The target is a YdhG-like domain-containing protein from Alphaproteobacteria.

Target sequence: MSDAFAPVFTALRAMMLDQASGMTVTQDAPGHLVMKTPWNEPGKQEPAWFGMVQIKKAYVSCHLMPLYALPALLADASPALLKRMQGKSCFNFKKDEPDLFAELATLTHRCAKAYASPTDATPH

Starting minibinder sequence: MLTRERRRRYIREAERLFPDVPPRLRRELIEVALSGNEEAYERVRAELERGESYNAAFKFEFFVDDVRDE

Predicted starting complex, target first:
């Protein structure tokens, strides 16, 4: 585990907790944060996963589930932020990137608004 | 190189993440994650999304990312 990843995780964890306060923290351990919705998916007895921040071998990952379901949330994302994407919902960082983290904070807030209720989370 | 110990760990993780998924599909998603086959990945992802939920499809993306990191 790289020494540089702990400060990155700490910054992203704080950002997630701050921007998604309406979500429930279900796991919070060194290098691992999971937040879920306060509602259950329609027809399920399980909350939806909202997001996570995790120290990985080669980077720190930040996952935002709403981007997976509602890709239009990325319409205003900068090319630099998109360059950090892997898959449909994950951003990977190897070092402190305060400008990108600020942009990600705005995106996380939009994600939390979009996931305020299960009706808002269902794509058309 | 995939060891038997790593494979068992992924099986246990998949059982924890996908408790409602039939055992045959759980085994398939592990094999797909290990293969690196993007067509198979998208097929399984879409099946989870349609047959289960966006939550299940999201967990699969996370699982695959975790396997590929190792």
């Amino acid at each position: 585990m790289s020494d540089a990843f702990a400060p990155v995780f700490t910054a992203l964890r704080a950002m997630m907790l701050d921007q998604a306060s309406g979500m429930t923290v279900t796991q919070d351990a060194p290098g691992h944060l999971v937040m879920k919705t306060p509602w259950n998916e329609p027809g399920k007895q399980e909350p939806a996963w909202f997001g996570m921040v995790q120290i990985k071998k080669a980077y720190v990952s930040c996952h935002l589930m709403p981007l997976y379901a509602l890709p239009a949330l990325l319409a205003d994302a900068s090319p630099a932020l998109l360059k950090r994407m892997q898959g449909k919902s994950c951003f990977n960082f190897k070092k402190d990137e305060p400008d990108l983290f600020a942009e990600l904070a705005t995106l996380t807030h939009r994600c939390a608004k979009a996931y305020a209720s299960p009706t808002d989370a269902t794509p058309h | 190189m995939l060891t038997r110990e790593r494979r068992r760990r992924y099986i246990r993780e998949a059982e924890r993440l996908f408790p409602d998924v039939p055992p045959r599909l759980r085994r398939e998603l592990i094999e797909v994650a290990l293969s690196g086959n993007e067509e198979a990945y998208e097929r399984v992802r879409a099946e989870l999304e349609r047959g289960e939920s966006y939550n299940a499809a999201f967990k699969f993306e996370f699982f695959v990312d975790d396997v590929r990191d190792e």

All structures and binding outcomes here are computer predictions, not measurements.

## Step 1: Positions 54, 61 and 62

The starting binder is the first template, the design to beat. Mutating its tyrosine 54 to leucine, glutamate 61 to tyrosine and phenylalanine 62 to arginine decreases predicted affinity. In the template, Glu61 hydrogen-bonds to target Ser89 and the Lys88 backbone, while Phe62 rests against target Met52 and Gln54. A charge may be unwelcome beside methionine, but the variant cannot be placed reliably, and it is dropped.

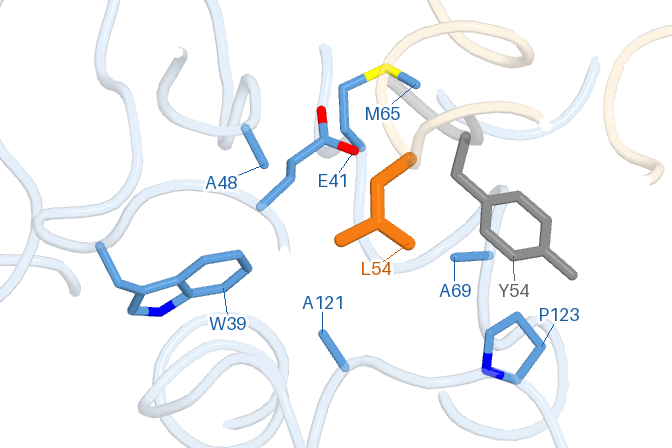
Tyrosine 54 to leucine near target Met65, Ala69 and Pro123, with the old side chain gray, the new one orange and target residues blue. The close-ups each come from a single predicted structure, whose polar contacts are dashed; the text follows the consensus of the predictions, so the two can differ.

## Step 2: Positions 17, 54 and 58

Leucine 17 to tryptophan, tyrosine 54 to phenylalanine and phenylalanine 58 to threonine together have a negative predicted effect. The template, which stays, sets Phe58 against target Trp49, His63, Met65 and Ser89. Threonine probably cannot fill that space, although no dependable structure confirms this.

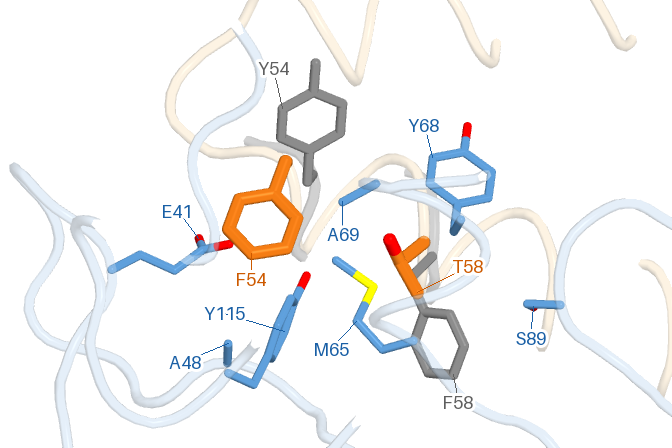
Tyrosine 54 to phenylalanine and phenylalanine 58 to threonine, overlaid on the template's pose near target Met65, Tyr68 and Ser89.

## Step 3: Positions 52, 53 and 57

With glutamate 52 to aspartate, serine 53 to isoleucine and alanine 57 to isoleucine, computed binding goes down, and none is kept. Isoleucine lacks the hydroxyl that links Ser53 to target Glu41, and might crowd target Tyr68 where Ala57 fits. The new geometry is uncertain.

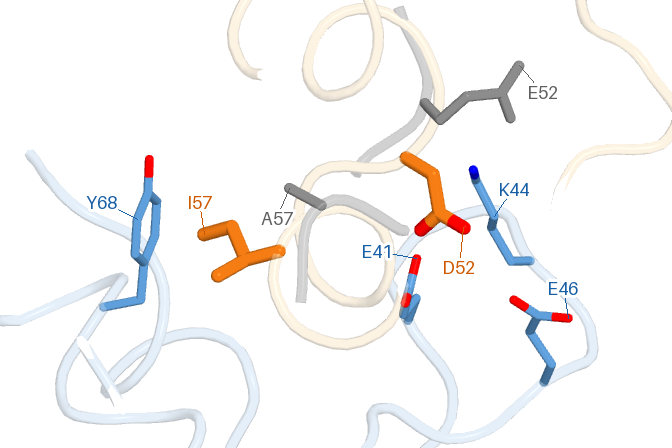
Glutamate 52 to aspartate and alanine 57 to isoleucine, with target Glu41, Lys44 and Tyr68.

## Step 4: Positions 54 and 55

Tyrosine 54 to leucine and asparagine 55 to glutamine increase predicted affinity, giving a new template. Leu54 preserves the contacts with target Tyr68, Ala69 and Pro123. Gln55 gives up several hydrogen bonds but keeps one to the backbone of target Trp49, and now lies against Trp49 and Met65. Its extra length may suit this nonpolar patch. Elsewhere, binder Asp20 gains a salt bridge to target Lys44, while binder Lys59 loses one to target Glu46.

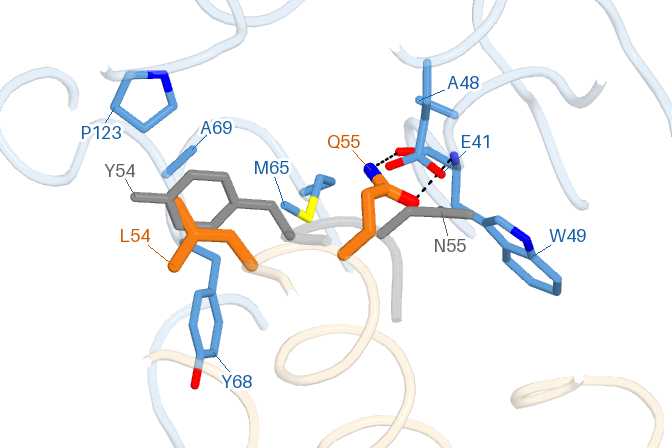
Asparagine 55 to glutamine and tyrosine 54 to leucine among target Trp49, Met65, Tyr68 and Ala69.

## Step 5: Position 65

Aspartate 65 to glutamate is favored by the calculation and joins the template. Aspartate forms a salt bridge with target Lys56 and a hydrogen bond with Tyr59. Glutamate trades the bridge for packing against both residues, and hydrogen-bonds to target His63 as well as Tyr59. The added methylene apparently brings the carboxylate within reach of the target's sheet.

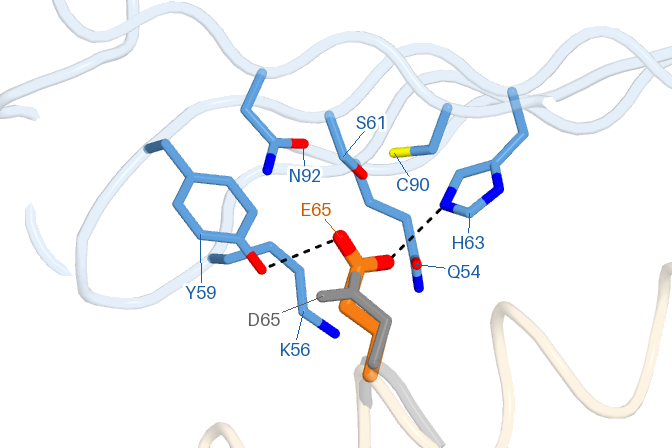
Aspartate 65 to glutamate beside target Lys56, Tyr59 and His63.

## Step 6: Positions 49, 62 and 66

Glutamate 49 to valine, phenylalanine 62 to tryptophan and aspartate 66 to tryptophan send computed binding down. Val49 loses glutamate's links to target Tyr68 and Lys88, and Trp66 only grazes target Lys56, aspartate's salt-bridge partner. A new hydrogen bond from Trp62 to target Gln54 seems too little compensation, and the template stands.

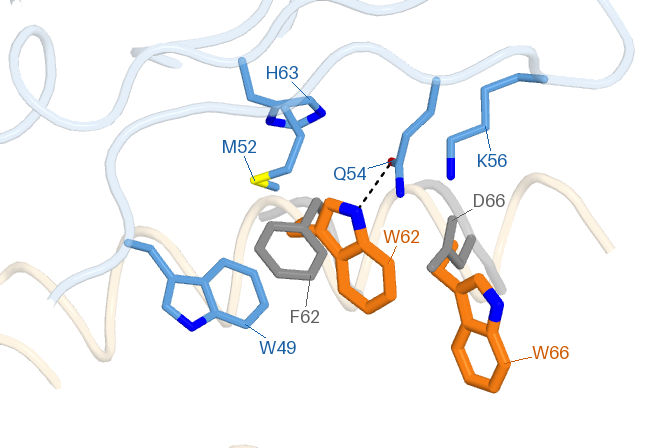
Phenylalanine 62 and aspartate 66, each mutated to tryptophan, near target Met52, Gln54 and Lys56.

## Step 7: Positions 49, 55 and 69

Glutamate 49 to tyrosine, glutamine 55 to glycine and aspartate 69 to glutamine are strongly disfavored by the calculation and discarded. No trustworthy complex emerges. Plausible costs include removing the Gln55 side chain from target Trp49 and Met65, and withdrawing negative charges from beside target Lys88, Lys56 and Lys57.

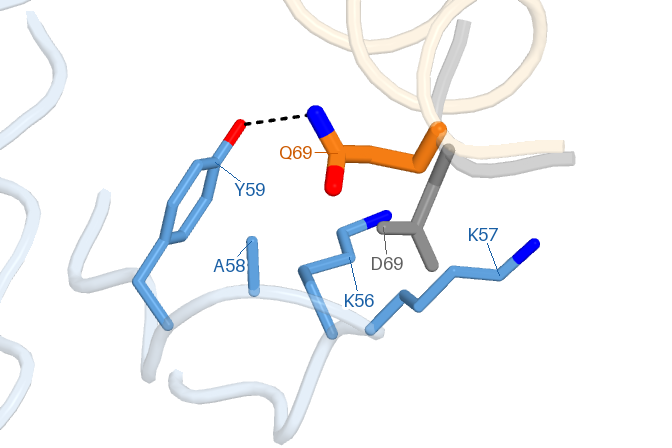
Aspartate 69 to glutamine near target Lys56, Lys57 and Tyr59.

## Step 8: Positions 45 and 62

After arginine 45 to tyrosine and phenylalanine 62 to leucine, predicted affinity decreases sharply, so the template is unchanged. Leu62 retains contact with target Trp49, Met52 and His63, but Tyr45 loses arginine's hydrogen bond to target Tyr68. Salt bridges from binder Asp20 and Glu49 to target Lys44 and Lys88 also vanish, so polar losses may contribute.

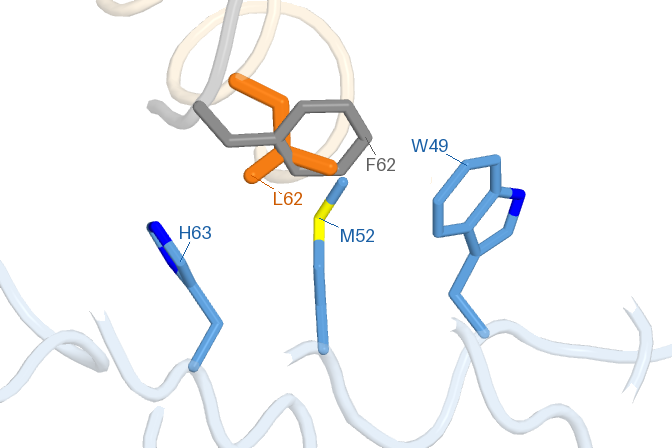
Phenylalanine 62 to leucine against target Trp49, Met52 and His63.

## Step 9: Positions 49, 57 and 62

Glutamate 49 to aspartate, alanine 57 to glycine and phenylalanine 62 to isoleucine have a large positive predicted effect, and all enter the template. Asp49 and Ile62 keep their predecessors' partners, while Gly57 scarcely meets target Tyr68. Binder Ser53 gains a hydrogen bond to target Glu41 as binder Gln55 leaves it, and binder Glu61 settles against target Lys88. Smaller side chains may let the helix seat better, but these modest shifts do not explain so large a gain.

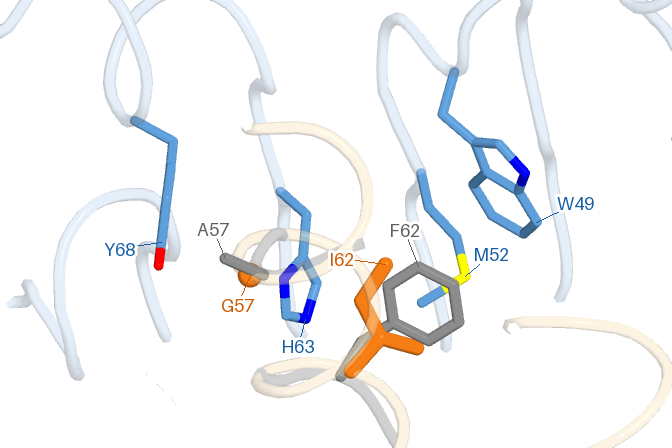
Phenylalanine 62 to isoleucine and alanine 57 to glycine, with target Trp49, Met52, His63 and Tyr68.

## Step 10: Position 8

Arginine 8 to glutamine leaves computed binding essentially unchanged and is not adopted. Neither side chain, on the binder's first helix, makes lasting contact with the target.

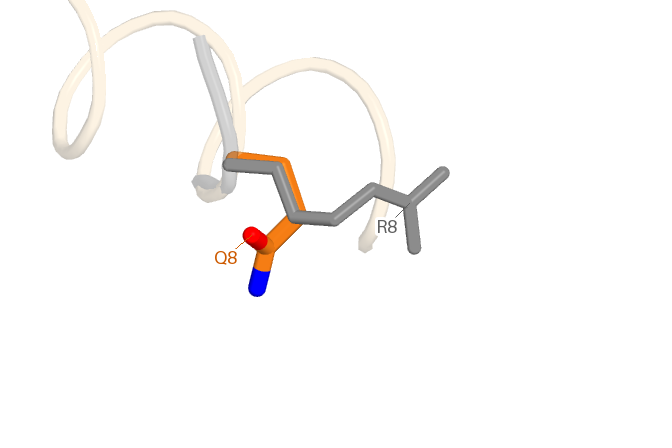
Arginine 8 to glutamine, with no target residue close enough to draw.

## Step 11: Positions 10, 61 and 67

With tyrosine 10 to phenylalanine, glutamate 61 to histidine and valine 67 to alanine, computed binding goes up, and the template takes all three. Only position 61 touches the target: histidine exchanges glutamate's contacts around target Tyr68, Lys88 and Ser89 for packing against His63, Gln86 and Cys90. Binder Arg45 also gains a hydrogen bond to target Tyr68, while binder Asp49 loses its salt bridge to target Lys88. The ring's new seat may help, but its contribution is not isolated.

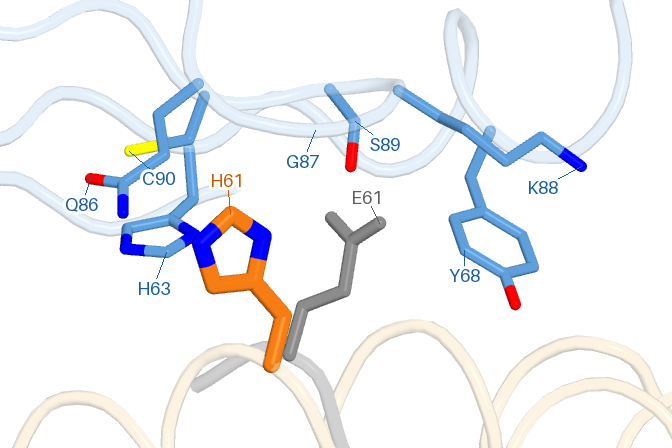
Glutamate 61 to histidine among target His63, Gln86, Ser89 and Cys90.

## Step 12: Positions 49, 58 and 69

Aspartate 49 to lysine, phenylalanine 58 to tyrosine and aspartate 69 to glutamate greatly decrease predicted affinity and are set aside. Phe58 is surrounded by target Trp49, His63, Leu64, Met65, Tyr68 and Ser89, perhaps leaving no room for a hydroxyl. Binder Lys49 could also repel target Lys88. With the binding mode unresolved, both ideas remain conjecture.

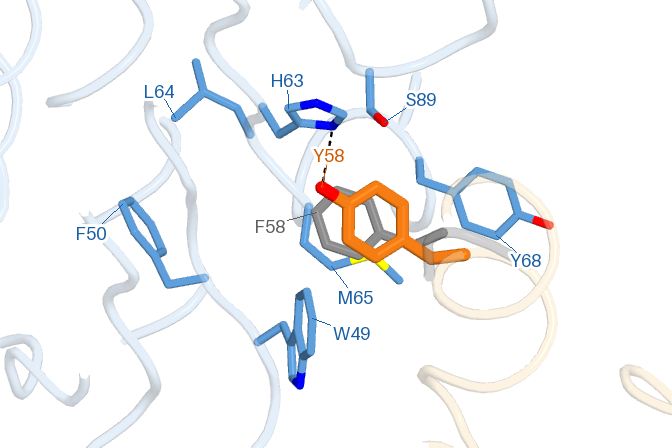
Phenylalanine 58 to tyrosine amid target Trp49, His63, Leu64, Met65 and Tyr68.

## Step 13: Positions 20 and 69

For aspartate 20 to asparagine with aspartate 69 to asparagine, the predicted effect is strongly negative. Their respective salt bridges to target Lys44 and Lys56 disappear, as do the hydrogen bonds to target Lys57. New links from Asn69 to target Tyr59 and from binder Glu52 to target Lys44 do not make up the difference. Since the side chains hardly change shape, lost charge is the likely cause. The template keeps both acids.

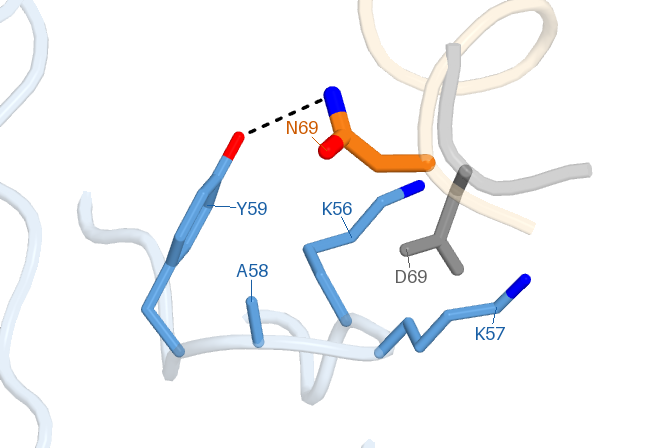
Aspartate 69 to asparagine beside target Lys56, Lys57 and Tyr59.

## Step 14: Position 61

Histidine 61 to leucine is disfavored by the calculation, so histidine stays. Leucine leans on target Tyr68 instead of His63, Gln86 and Cys90, and binder Glu65 loses a hydrogen bond to target Ser61. A flat, polar ring seems to suit this partly polar site better than a branched hydrocarbon.

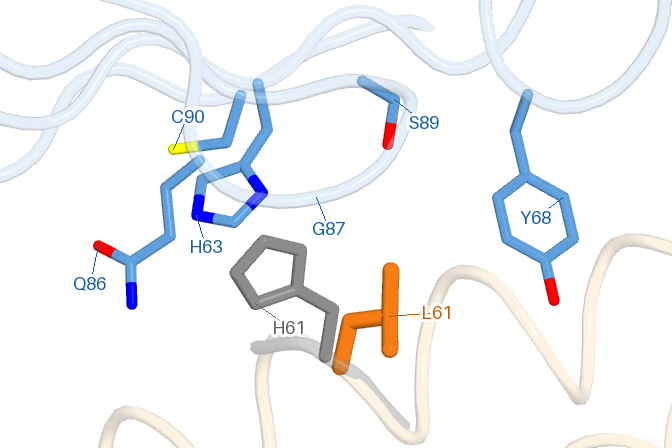
Histidine 61 to leucine near target His63, Tyr68, Gln86 and Cys90.

## Step 15: Positions 66 and 68

Aspartate 66 to glutamate with arginine 68 to alanine has a neutral predicted effect and is not carried forward. Either acid pairs with target Lys56, and binder Arg68 only brushes target Gln86, so little appears to be lost.

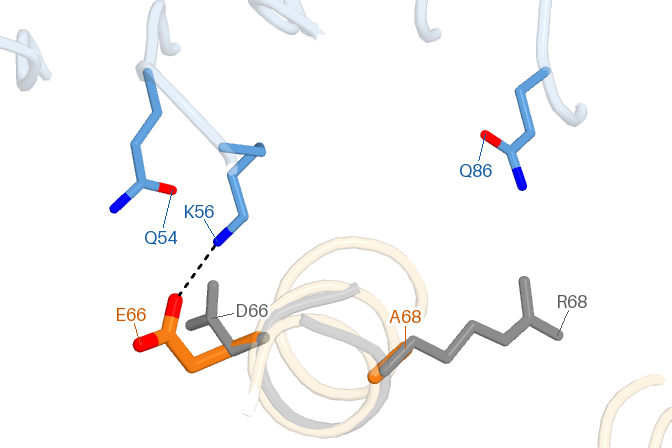
Aspartate 66 to glutamate and arginine 68 to alanine, with target Gln54, Lys56 and Gln86.

## Step 16: Positions 54 and 55

On mutating leucine 54 to tryptophan and glutamine 55 to isoleucine, computed binding goes down steeply, and the template holds. The variant finds no convincing position on the target. Tryptophan may be too bulky beside target Tyr68 and Ala69, and isoleucine cannot reproduce glutamine's side-chain hydrogen bond to the backbone of target Trp49.

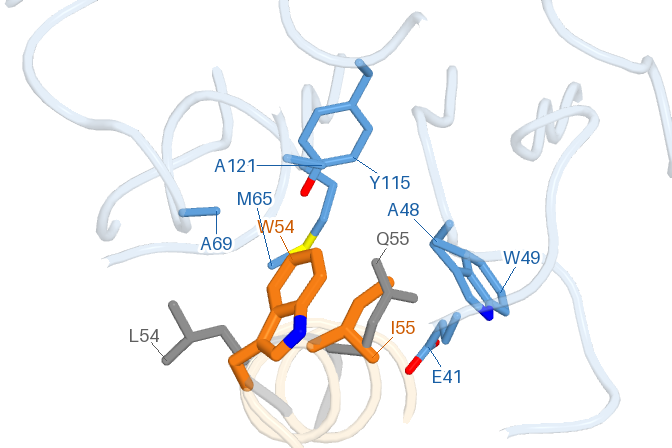
Leucine 54 to tryptophan and glutamine 55 to isoleucine near target Trp49, Met65 and Ala69.

## Step 17: Position 65

Glutamate 65 to tyrosine decreases predicted affinity and is not retained. Tyrosine touches target Gln86 and bonds through its backbone to Lys56, but forfeits the hydrogen bonds to target Tyr59, Ser61 and His63. Binder Arg45 also loses hold of target Tyr68. Together with step 5, this suggests that the site needs both reach and a carboxylate.

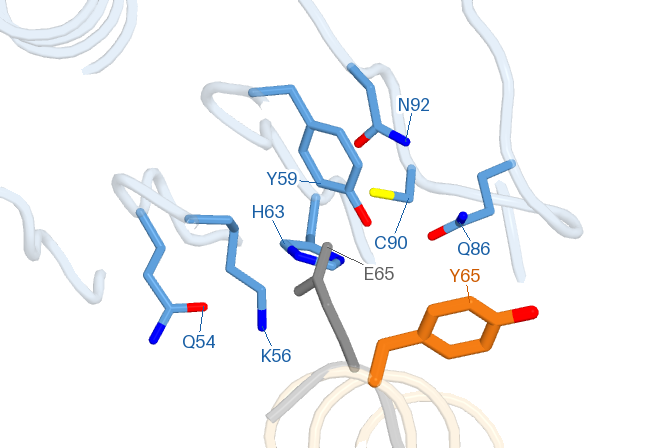
Glutamate 65 to tyrosine among target Lys56, Tyr59, His63 and Gln86.

## What the target asks of a binder

The best design is the template from step 11, whose predicted binding is far stronger than that of the starting binder.

Final sequence: MLTRERRRRFIREAERLFPDVPPRLRRELIEVALSGNEEAYERVRAELDRGESLQAGFKFHIFVEDARDE

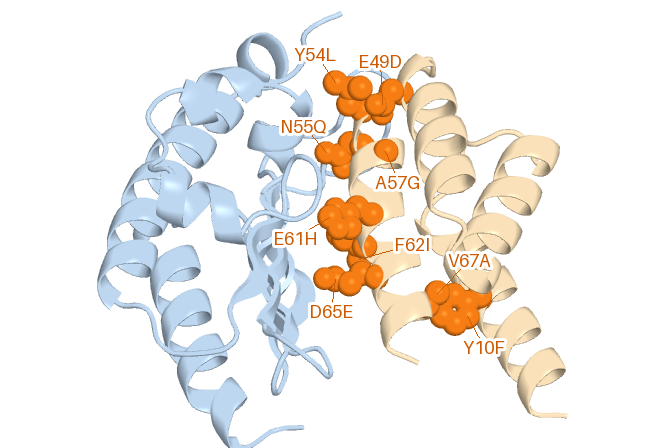
The final complex, with the target pale blue, the binder pale orange and side chains that differ from the start as orange spheres.

The predictions favor an interface carried by the binder's fourth helix. At its nonpolar center, Phe58 and Ile62 cover target Trp49, Met52, His63 and Met65, with Leu54 against target Tyr68 and a small residue at 57. Polar groups flank this center: Gln55 reaches the target backbone, His61 lies against target Gln86 and Cys90, and Glu65 bonds to target Tyr59, Ser61 and His63. Single mutations support the choices at 61 and 65, whereas the others are inferred from combined changes.

At the rim, the predictions favor acids at binder positions 20, 66 and 69, facing target lysines, and hydrogen-bonding side chains at 45 and 49, facing target Tyr68. They disfavor variants that neutralize or reverse those rim charges, replace Phe58, strip the amide from position 55, or put tryptophan at 54 or 62.